# Substitutions in an antibody Fv designed against an ACB domain-containing protein

Target, an ACB domain-containing protein (residues unprefixed): MSEEISAQLKNEFNETSELAKSLPIGVTNQEKLQLYAHFKQANEGDINTDRPGMMDFAGKAKWDEWNKLKGMSKQAAMEKYIQVYKDLKAKYVKD

Starting Fv (heavy chain H: and light chain L:, each numbered sequentially): VH: EVQLLESGGGLVQPGGSLRLSCAASGLTIAYYRLTWVRQAPGKGLEWVSGITGGWDLIYYADSVKGRFTISRDNSKNTLYLQMNSLRAEDTAVYYCAKAKILRPSLDYWGQGTLVTVSS VL: DIQMTQSPSSLSASVGDRVTITCRSSQGFSKLFAWYQQKPEKAPQSLIYAASNLSSGVPSRFSGSGSGTDFTLTISNLQPEDFATYYCQQQRNGIRTFGGGTKVEIK

Computed backbone of the complex, before any changes:
């Protein structure tokens, strides 16, 4: 499951993740979860924690979305993160 | 017209507390990445803390973690910085500033408010 | 932890000169880089964003460039109003890091 990831892709991913923090407030919670899950998969790989317990609804949603990406390589997760960001930028930012 | 107006600075003894306010007009603070930057007399700029727009991600400089708390009240269109356990080295002019959407640079700055921590 | 090394710390130049200020980041290759101008007793003002883009109202004699970890601000045809202190800034991992500043004095 280890892989060599180019410096170019790592840099693009890091820049993209910083810009995504400023996406406008029209972005839905599910769209935010897509960014979150791919970010976690890109940085940490497969989910390695237990599903959060009762009363942690946000934590459960985050866990569930990350768990769906199990088996995706870190490189693929970076590429998908960047693509999700580009799609959201195109959808929500007109200028 | 965009305005950011800081207030709440003053003279305080070491160990004391102050709460800074940054009242915004001409913009809705919930949309923007906002930050506090300070400048000690005769010194350079130092980033203190930031808060993202609708995502509520909060960041602190290591020098202020555990002592300072950034927050905002969208109904009052105001950014806050609660400063506790103040030290002499916290003496500075404190600016609030905002970034444009999807641009990391701070494109608008308030006038600053002076905090002096002295015995 | 990002370190920003800005040089020189000060310089003196004549009206009409071309001056260059540099910043080096200890980490990363990032276009999320900005320059600010601060005049005495005033708040800083945005000068350059995203390494090379002029902020609104900034004269074309200012330019920015960057390669890898090295970034430069150039002032062509220096004017009396350019007497100020200049700061670079990088944004990474949610934090902002400023360079130490360069004071530009007009002869």

All structures, gains and losses described here were computational estimates rather than measurements.

## Trial 1: aspartate in place of H:Trp55, tyrosine in place of L:Gln91

In the starting design, the first reference, H:Trp55 in CDR-H2 lay against Lys32 and Leu35 and hydrogen-bonded to the Leu23 backbone. L:Gln91 in CDR-L3 hydrogen-bonded to Glu18. Per the model, the substitutions probably impaired recognition of the target. No reliable pose emerged; either the lost aromatic surface or crowding at Glu18 could have been responsible.

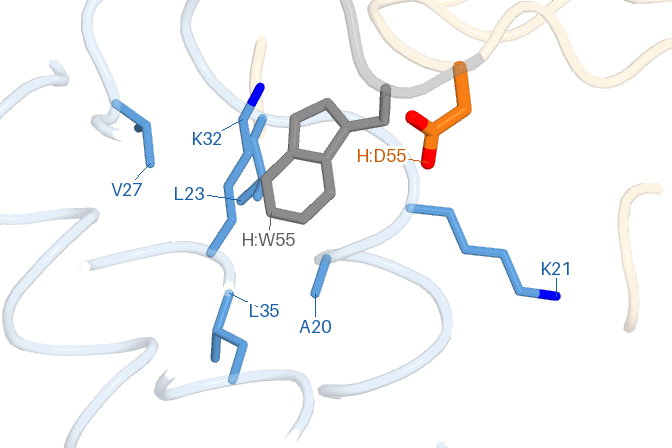
Aspartate (orange, new) in place of H:Trp55 (gray, old), with target Leu23, Lys32 and Leu35 (blue). The close-ups each come from a single predicted structure, whose polar contacts are dashed; the text follows the consensus of the predictions, so the two can differ.

## Trial 2: proline in place of H:Gly54, tyrosine in place of L:Asn93

Both original residues made hydrogen bonds through their backbones, H:Gly54 to Lys32 and L:Asn93 to Glu18. The variant was predicted to perform worse than the reference. Its placement was uncertain, but proline may have constrained CDR-H2, or tyrosine may have distorted CDR-L3.

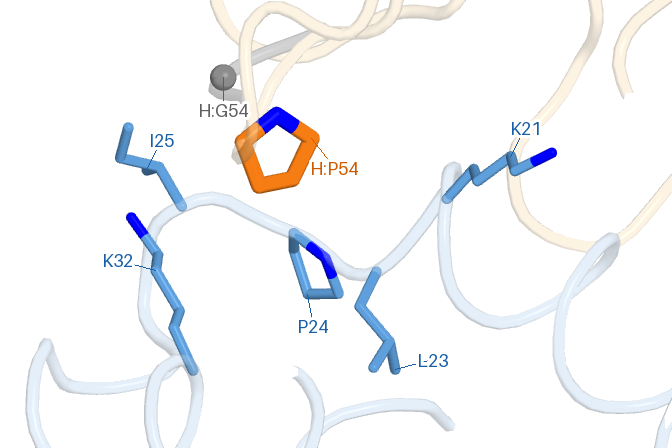
Proline in place of H:Gly54, with target Leu23, Pro24 and Lys32.

## Trial 3: tyrosine in place of L:Leu32

L:Leu32 in CDR-L1 rested against Glu15, Glu18 and Leu19 on a target helix. The modelled interface with tyrosine was likely worse than that of the reference. The new contacts could not be established, although a rigid aromatic ring plausibly fitted this patch less well than leucine.

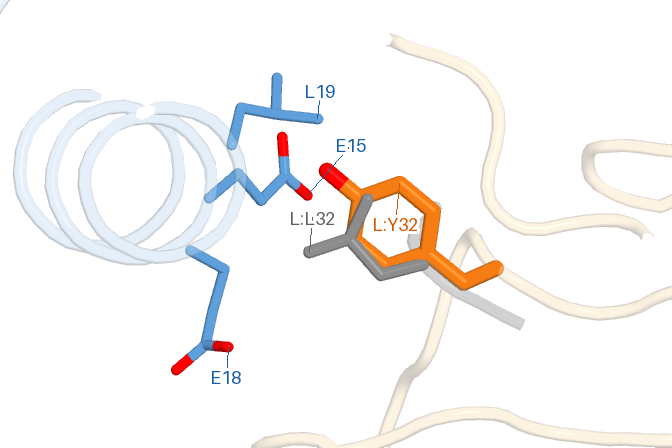
Tyrosine in place of L:Leu32, with target Glu15, Glu18 and Leu19.

## Trial 4: serine in place of L:Arg92

L:Arg92 in CDR-L3 only grazed Glu18. Introduced into the reference, serine produced a predicted gain in binding and was carried forward.

Serine was equally peripheral, but CDR-L1 engaged Glu15 more fully: L:Phe29 and L:Lys31 packed against it, and the L:Ser30 backbone hydrogen-bonded to it. Removing a long, charged side chain may have let the neighbouring loop settle onto the helix.

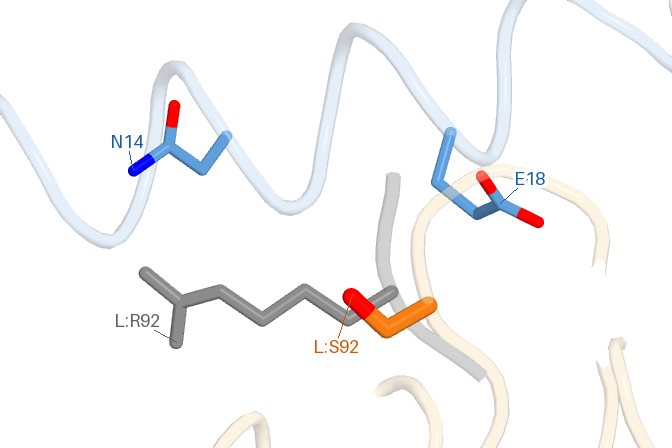
Serine in place of L:Arg92, with target Asn14 and Glu18.

## Trial 5: alanine in place of H:Gly53

H:Gly53 in CDR-H2 had no consistent contact with the target. Per the model, alanine probably impaired recognition, and the reference was kept.

Alanine brushed Lys21 and Leu23. H:Arg33 gained packing on Lys21 while H:Leu57 lost it, and L:Phe29 no longer lay against Asn11 and Glu15. In this background, the added methyl group may have shifted the Fv while contributing little itself.

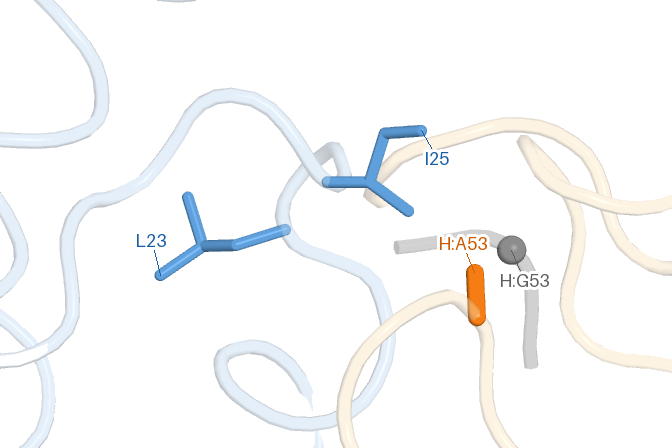
Alanine in place of H:Gly53, with target Leu23 and Ile25.

## Trial 6: histidine in place of H:Tyr59, aspartate in place of L:Gly28

H:Tyr59 made marginal contact with Lys21, as did L:Gly28 with Asn11. The variant was predicted to perform worse than the reference.

Histidine found no steady partner, whereas aspartate hydrogen-bonded to Asn11 through both backbone and side chain, and L:Lys31 reached Leu19. The salt bridge from H:Arg33 to Glu18 disappeared, a loss that possibly outweighed these additions.

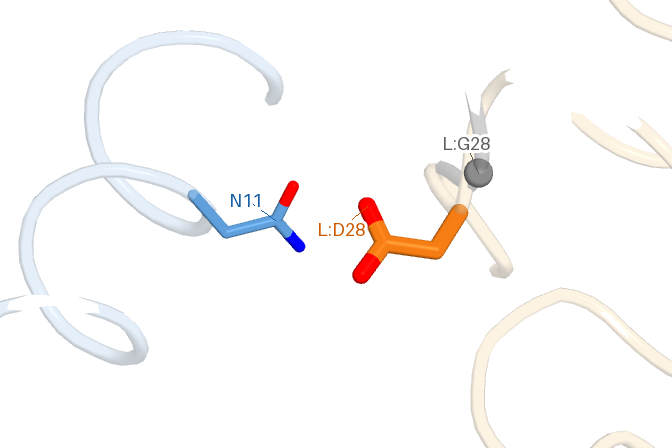
Aspartate in place of L:Gly28, with target Asn11.

## Trial 7: phenylalanine in place of H:Leu57, valine in place of L:Leu32

H:Leu57 lay against Lys21, and L:Leu32 covered Glu15, Glu18 and Leu19. The computed interface after both substitutions was far worse than that of the reference. No dependable pose was obtained. Valine may have been too short to cover the helix, or phenylalanine too bulky beside Lys21.

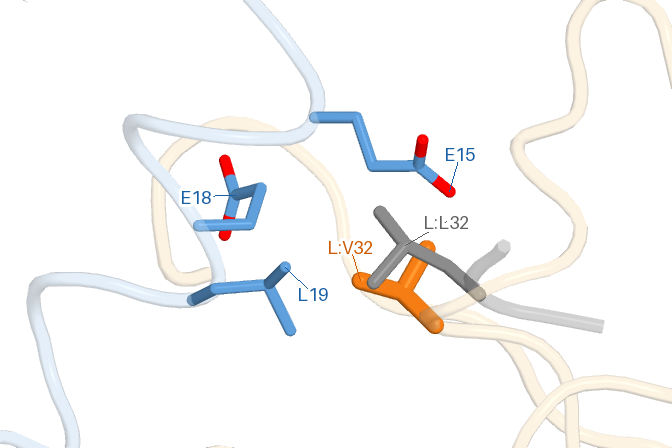
Valine in place of L:Leu32, with target Glu15, Glu18 and Leu19.

## Trial 8: isoleucine in place of H:Trp55, glutamine in place of L:Gly94

H:Trp55 contacted Lys21, Leu23, Lys32 and Leu35 and hydrogen-bonded to the Leu23 backbone. The L:Gly94 backbone bonded to Glu18. Together, the substitutions produced a large predicted loss in binding.

The variant could not be placed reliably. Isoleucine lacks tryptophan's broad ring and side-chain donor, and glutamine allows fewer backbone conformations than glycine, so either could have contributed.

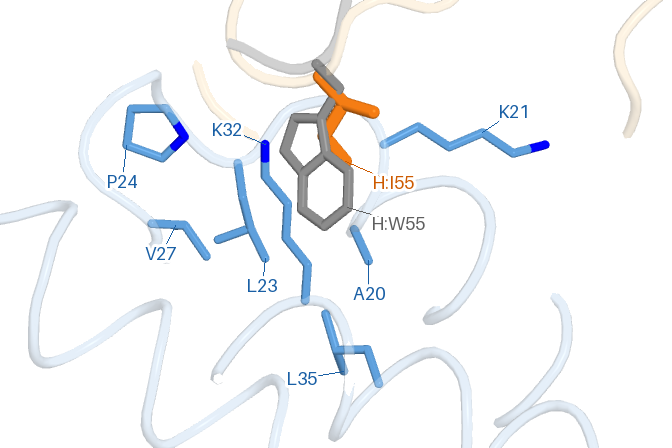
Isoleucine in place of H:Trp55, with the variant overlaid on the earlier design's pose beside target Leu23, Lys32 and Leu35.

## Trial 9: aspartate in place of H:Leu102, tyrosine in place of L:Phe29

H:Leu102 in CDR-H3 touched Ser22, Leu23, Tyr85, Lys89 and Val93, while L:Phe29 lay across Asn11, Asn14 and Glu15. Per the model, the pair probably enhanced recognition, and both substitutions entered the reference.

Tyrosine preserved the ring's contacts and added a hydrogen bond to Asn14. Aspartate packed only against Lys89, whose positive charge may have suited it, although no salt bridge appeared. H:Ile101 gained contact with Pro24, and H:Trp55 lost its packing on Leu23. Neither substitution could be credited separately.

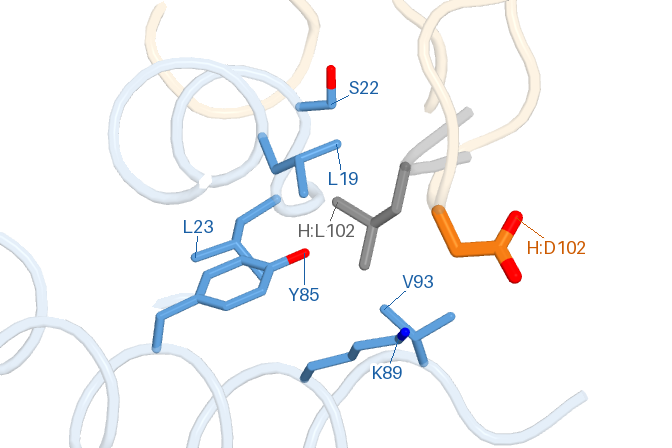
Aspartate in place of H:Leu102, with target Ser22, Leu23, Tyr85, Lys89 and Val93.

## Trial 10: tryptophan in place of both H:Thr52 and H:Gly54

H:Thr52 lightly touched Lys21, and the H:Gly54 backbone bonded to Lys32. The variant was predicted to perform far worse than the reference.

H:Trp52 only skimmed Lys21 and Ser22, but H:Trp54 packed against Ala20, Leu23, Lys32 and Leu35 and bonded to the Leu23 backbone. L:Lys31 also reached Leu19. However, H:Trp55 lost a hydrogen bond to the Ala20 backbone, and H:Arg33 lost its Glu18 salt bridge and Ser22 hydrogen bond. The added bulk appeared to gain contacts by displacing more valuable ones.

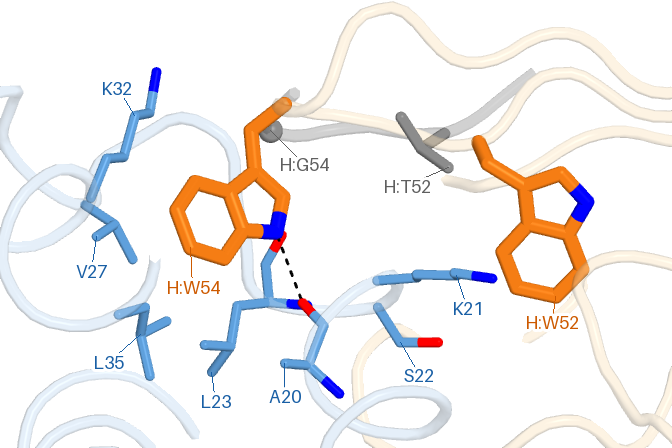
Tryptophan in place of H:Thr52 and H:Gly54, with target Ala20, Lys21, Leu23, Lys32 and Leu35.

## Trial 11: isoleucine in place of H:Thr52, phenylalanine in place of H:Leu57

Both original residues adjoined Lys21, H:Thr52 only loosely. The variant's modelled interface was far worse than that of the reference.

Both new side chains packed against Lys21, and H:Ile52, H:Arg33 and the H:Ile101 backbone made new contacts with Ser22. Meanwhile, Glu18 lost its bonds to H:Arg33 and L:Gln91, and Asn14 its bond to L:Tyr29. The larger hydrophobic groups may have pulled this polar network out of register.

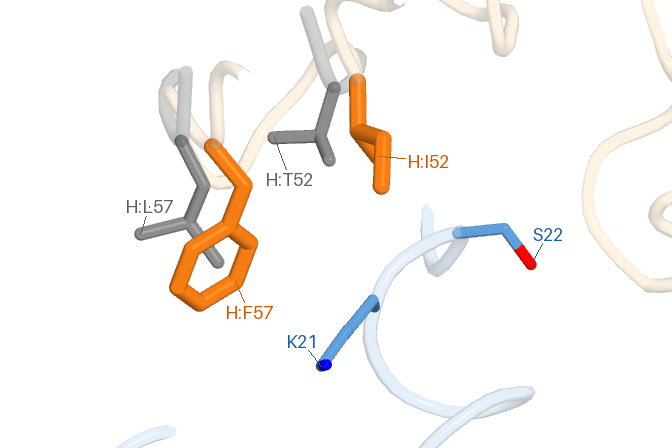
Isoleucine in place of H:Thr52 and phenylalanine in place of H:Leu57, with target Lys21 and Ser22.

## Trial 12: histidine in place of L:Leu32, glutamate in place of L:Gln91

L:Leu32 covered Glu15, Glu18 and Leu19, and L:Gln91 hydrogen-bonded to Glu18. Introduced into the reference, the pair produced a large predicted loss in binding. The pose was unresolved, but glutamate would have exchanged a hydrogen-bond donor for a negative charge beside Glu18, and polar histidine may have packed less well than leucine.

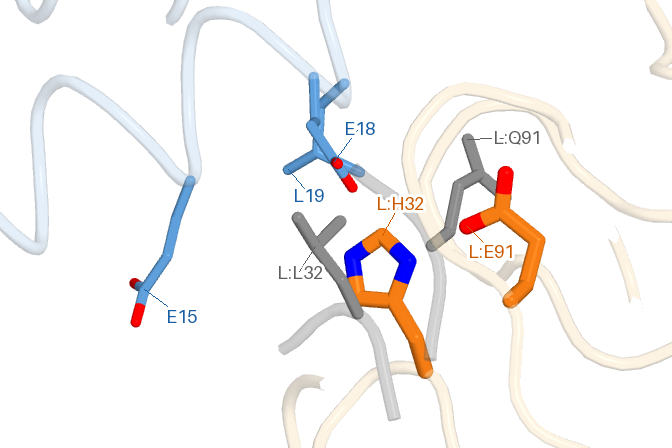
Histidine in place of L:Leu32 and glutamate in place of L:Gln91, with target Glu15, Glu18 and Leu19.

## Trial 13: lysine in place of L:Ser92

L:Ser92 had only a glancing contact with Glu18. Per the model, lysine probably impaired recognition relative to the reference.

Despite its complementary charge, lysine also scarcely reached Glu18. H:Arg33 lost its bonds to Glu18 and Ser22, and L:Tyr29 its bond to Asn14. Together with trial 4, this suggested that long, basic side chains here interfered with contacts elsewhere.

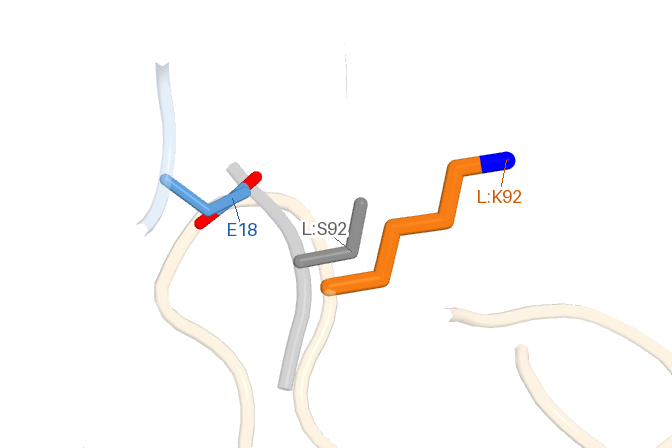
Lysine in place of L:Ser92, with target Glu18.

## Trial 14: valine in place of L:Tyr29

L:Tyr29 spanned Asn11, Asn14 and Glu15 and hydrogen-bonded to Asn14. The valine variant was predicted to perform worse than the reference.

Valine made no lasting contact, and L:Ser30 traded its backbone bond to Glu15 for packing. New contacts from H:Tyr31 to Pro24 and H:Tyr59 to Lys21 apparently did not compensate. Valine probably lacked the reach of an aromatic ring.

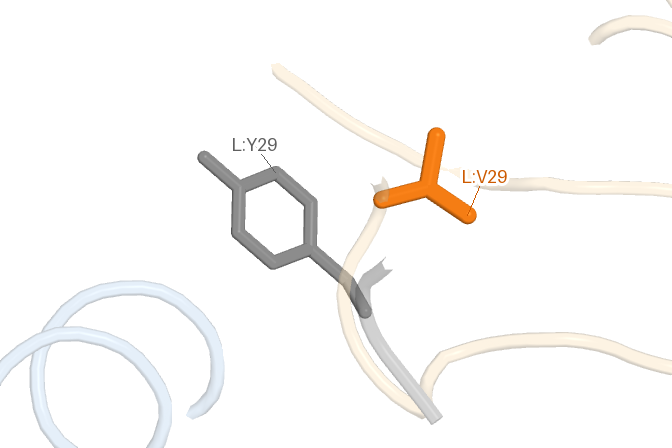
Valine in place of L:Tyr29, with the old binder overlaid on the new pose and no target residue near enough to be drawn.

## Trial 15: alanine in place of both H:Gly53 and H:Gly54

H:Gly53 had no regular target partner, while the H:Gly54 backbone bonded to Lys32. The computed interface with both alanines was likely better than that of the reference, and both were retained.

H:Ala53 packed against Pro24. H:Ala54 kept the Lys32 bond and added a backbone-to-backbone hydrogen bond with Leu23. H:Arg33 gained packing on Ser22, and H:Tyr59 on Lys21. The alanines may have steadied the loop in a complementary shape. Because H:Ala53 alone had been unfavourable in trial 5, its effect presumably depended on H:Ala54 or on the substitutions from trial 9.

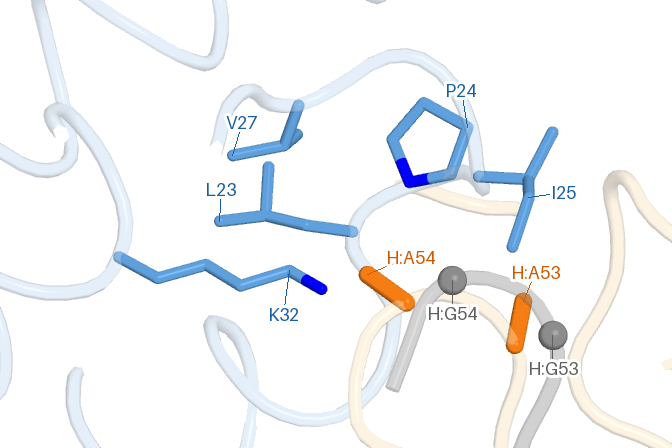
Alanine in place of H:Gly53 and H:Gly54, with target Leu23, Pro24 and Lys32.

## The resulting design

The best design combined L:Ser92, H:Asp102, L:Tyr29, H:Ala53 and H:Ala54. It was predicted to be far better than the starting Fv, and its interface was modelled with moderate confidence.

Final sequence: VH: EVQLLESGGGLVQPGGSLRLSCAASGLTIAYYRLTWVRQAPGKGLEWVSGITAAWDLIYYADSVKGRFTISRDNSKNTLYLQMNSLRAEDTAVYYCAKAKIDRPSLDYWGQGTLVTVSS VL: DIQMTQSPSSLSASVGDRVTITCRSSQGYSKLFAWYQQKPEKAPQSLIYAASNLSSGVPSRFSGSGSGTDFTLTISNLQPEDFATYYCQQQSNGIRTFGGGTKVEIK

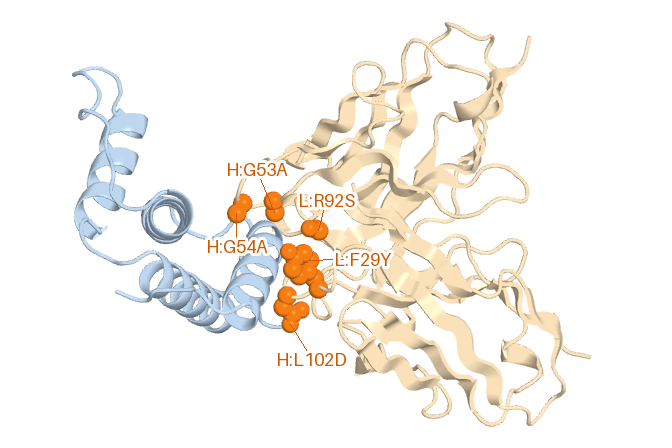
The final complex, with the target in pale blue, the binder in pale orange and side chains differing from the start as orange spheres.

## What the predictions favoured

The predictions favoured a polar network around target Glu18: a salt bridge from H:Arg33, a neutral amide at L:Gln91, and backbone hydrogen bonds from L:Asn93 and L:Gly94. Every variant seen to lose that salt bridge fared worse, even when it gained other contacts. Along the same helix, they favoured aliphatic L:Leu32 and aromatic L:Tyr29, with small L:Ser92 preferred to arginine or lysine.

In CDR-H2, the preferred arrangement set the broad ring of H:Trp55 against Lys21, Lys32 and Leu35, with small H:Ala53 and H:Ala54 together beside Leu23 and Pro24. H:Asp102 near Lys89 was accepted, although never tested alone.

The predictions argued against bulkier residues at H:52, H:54 and H:57, removal of H:Trp55, and a negative charge at L:91 beside Glu18, though each of these cautions rested on paired substitutions.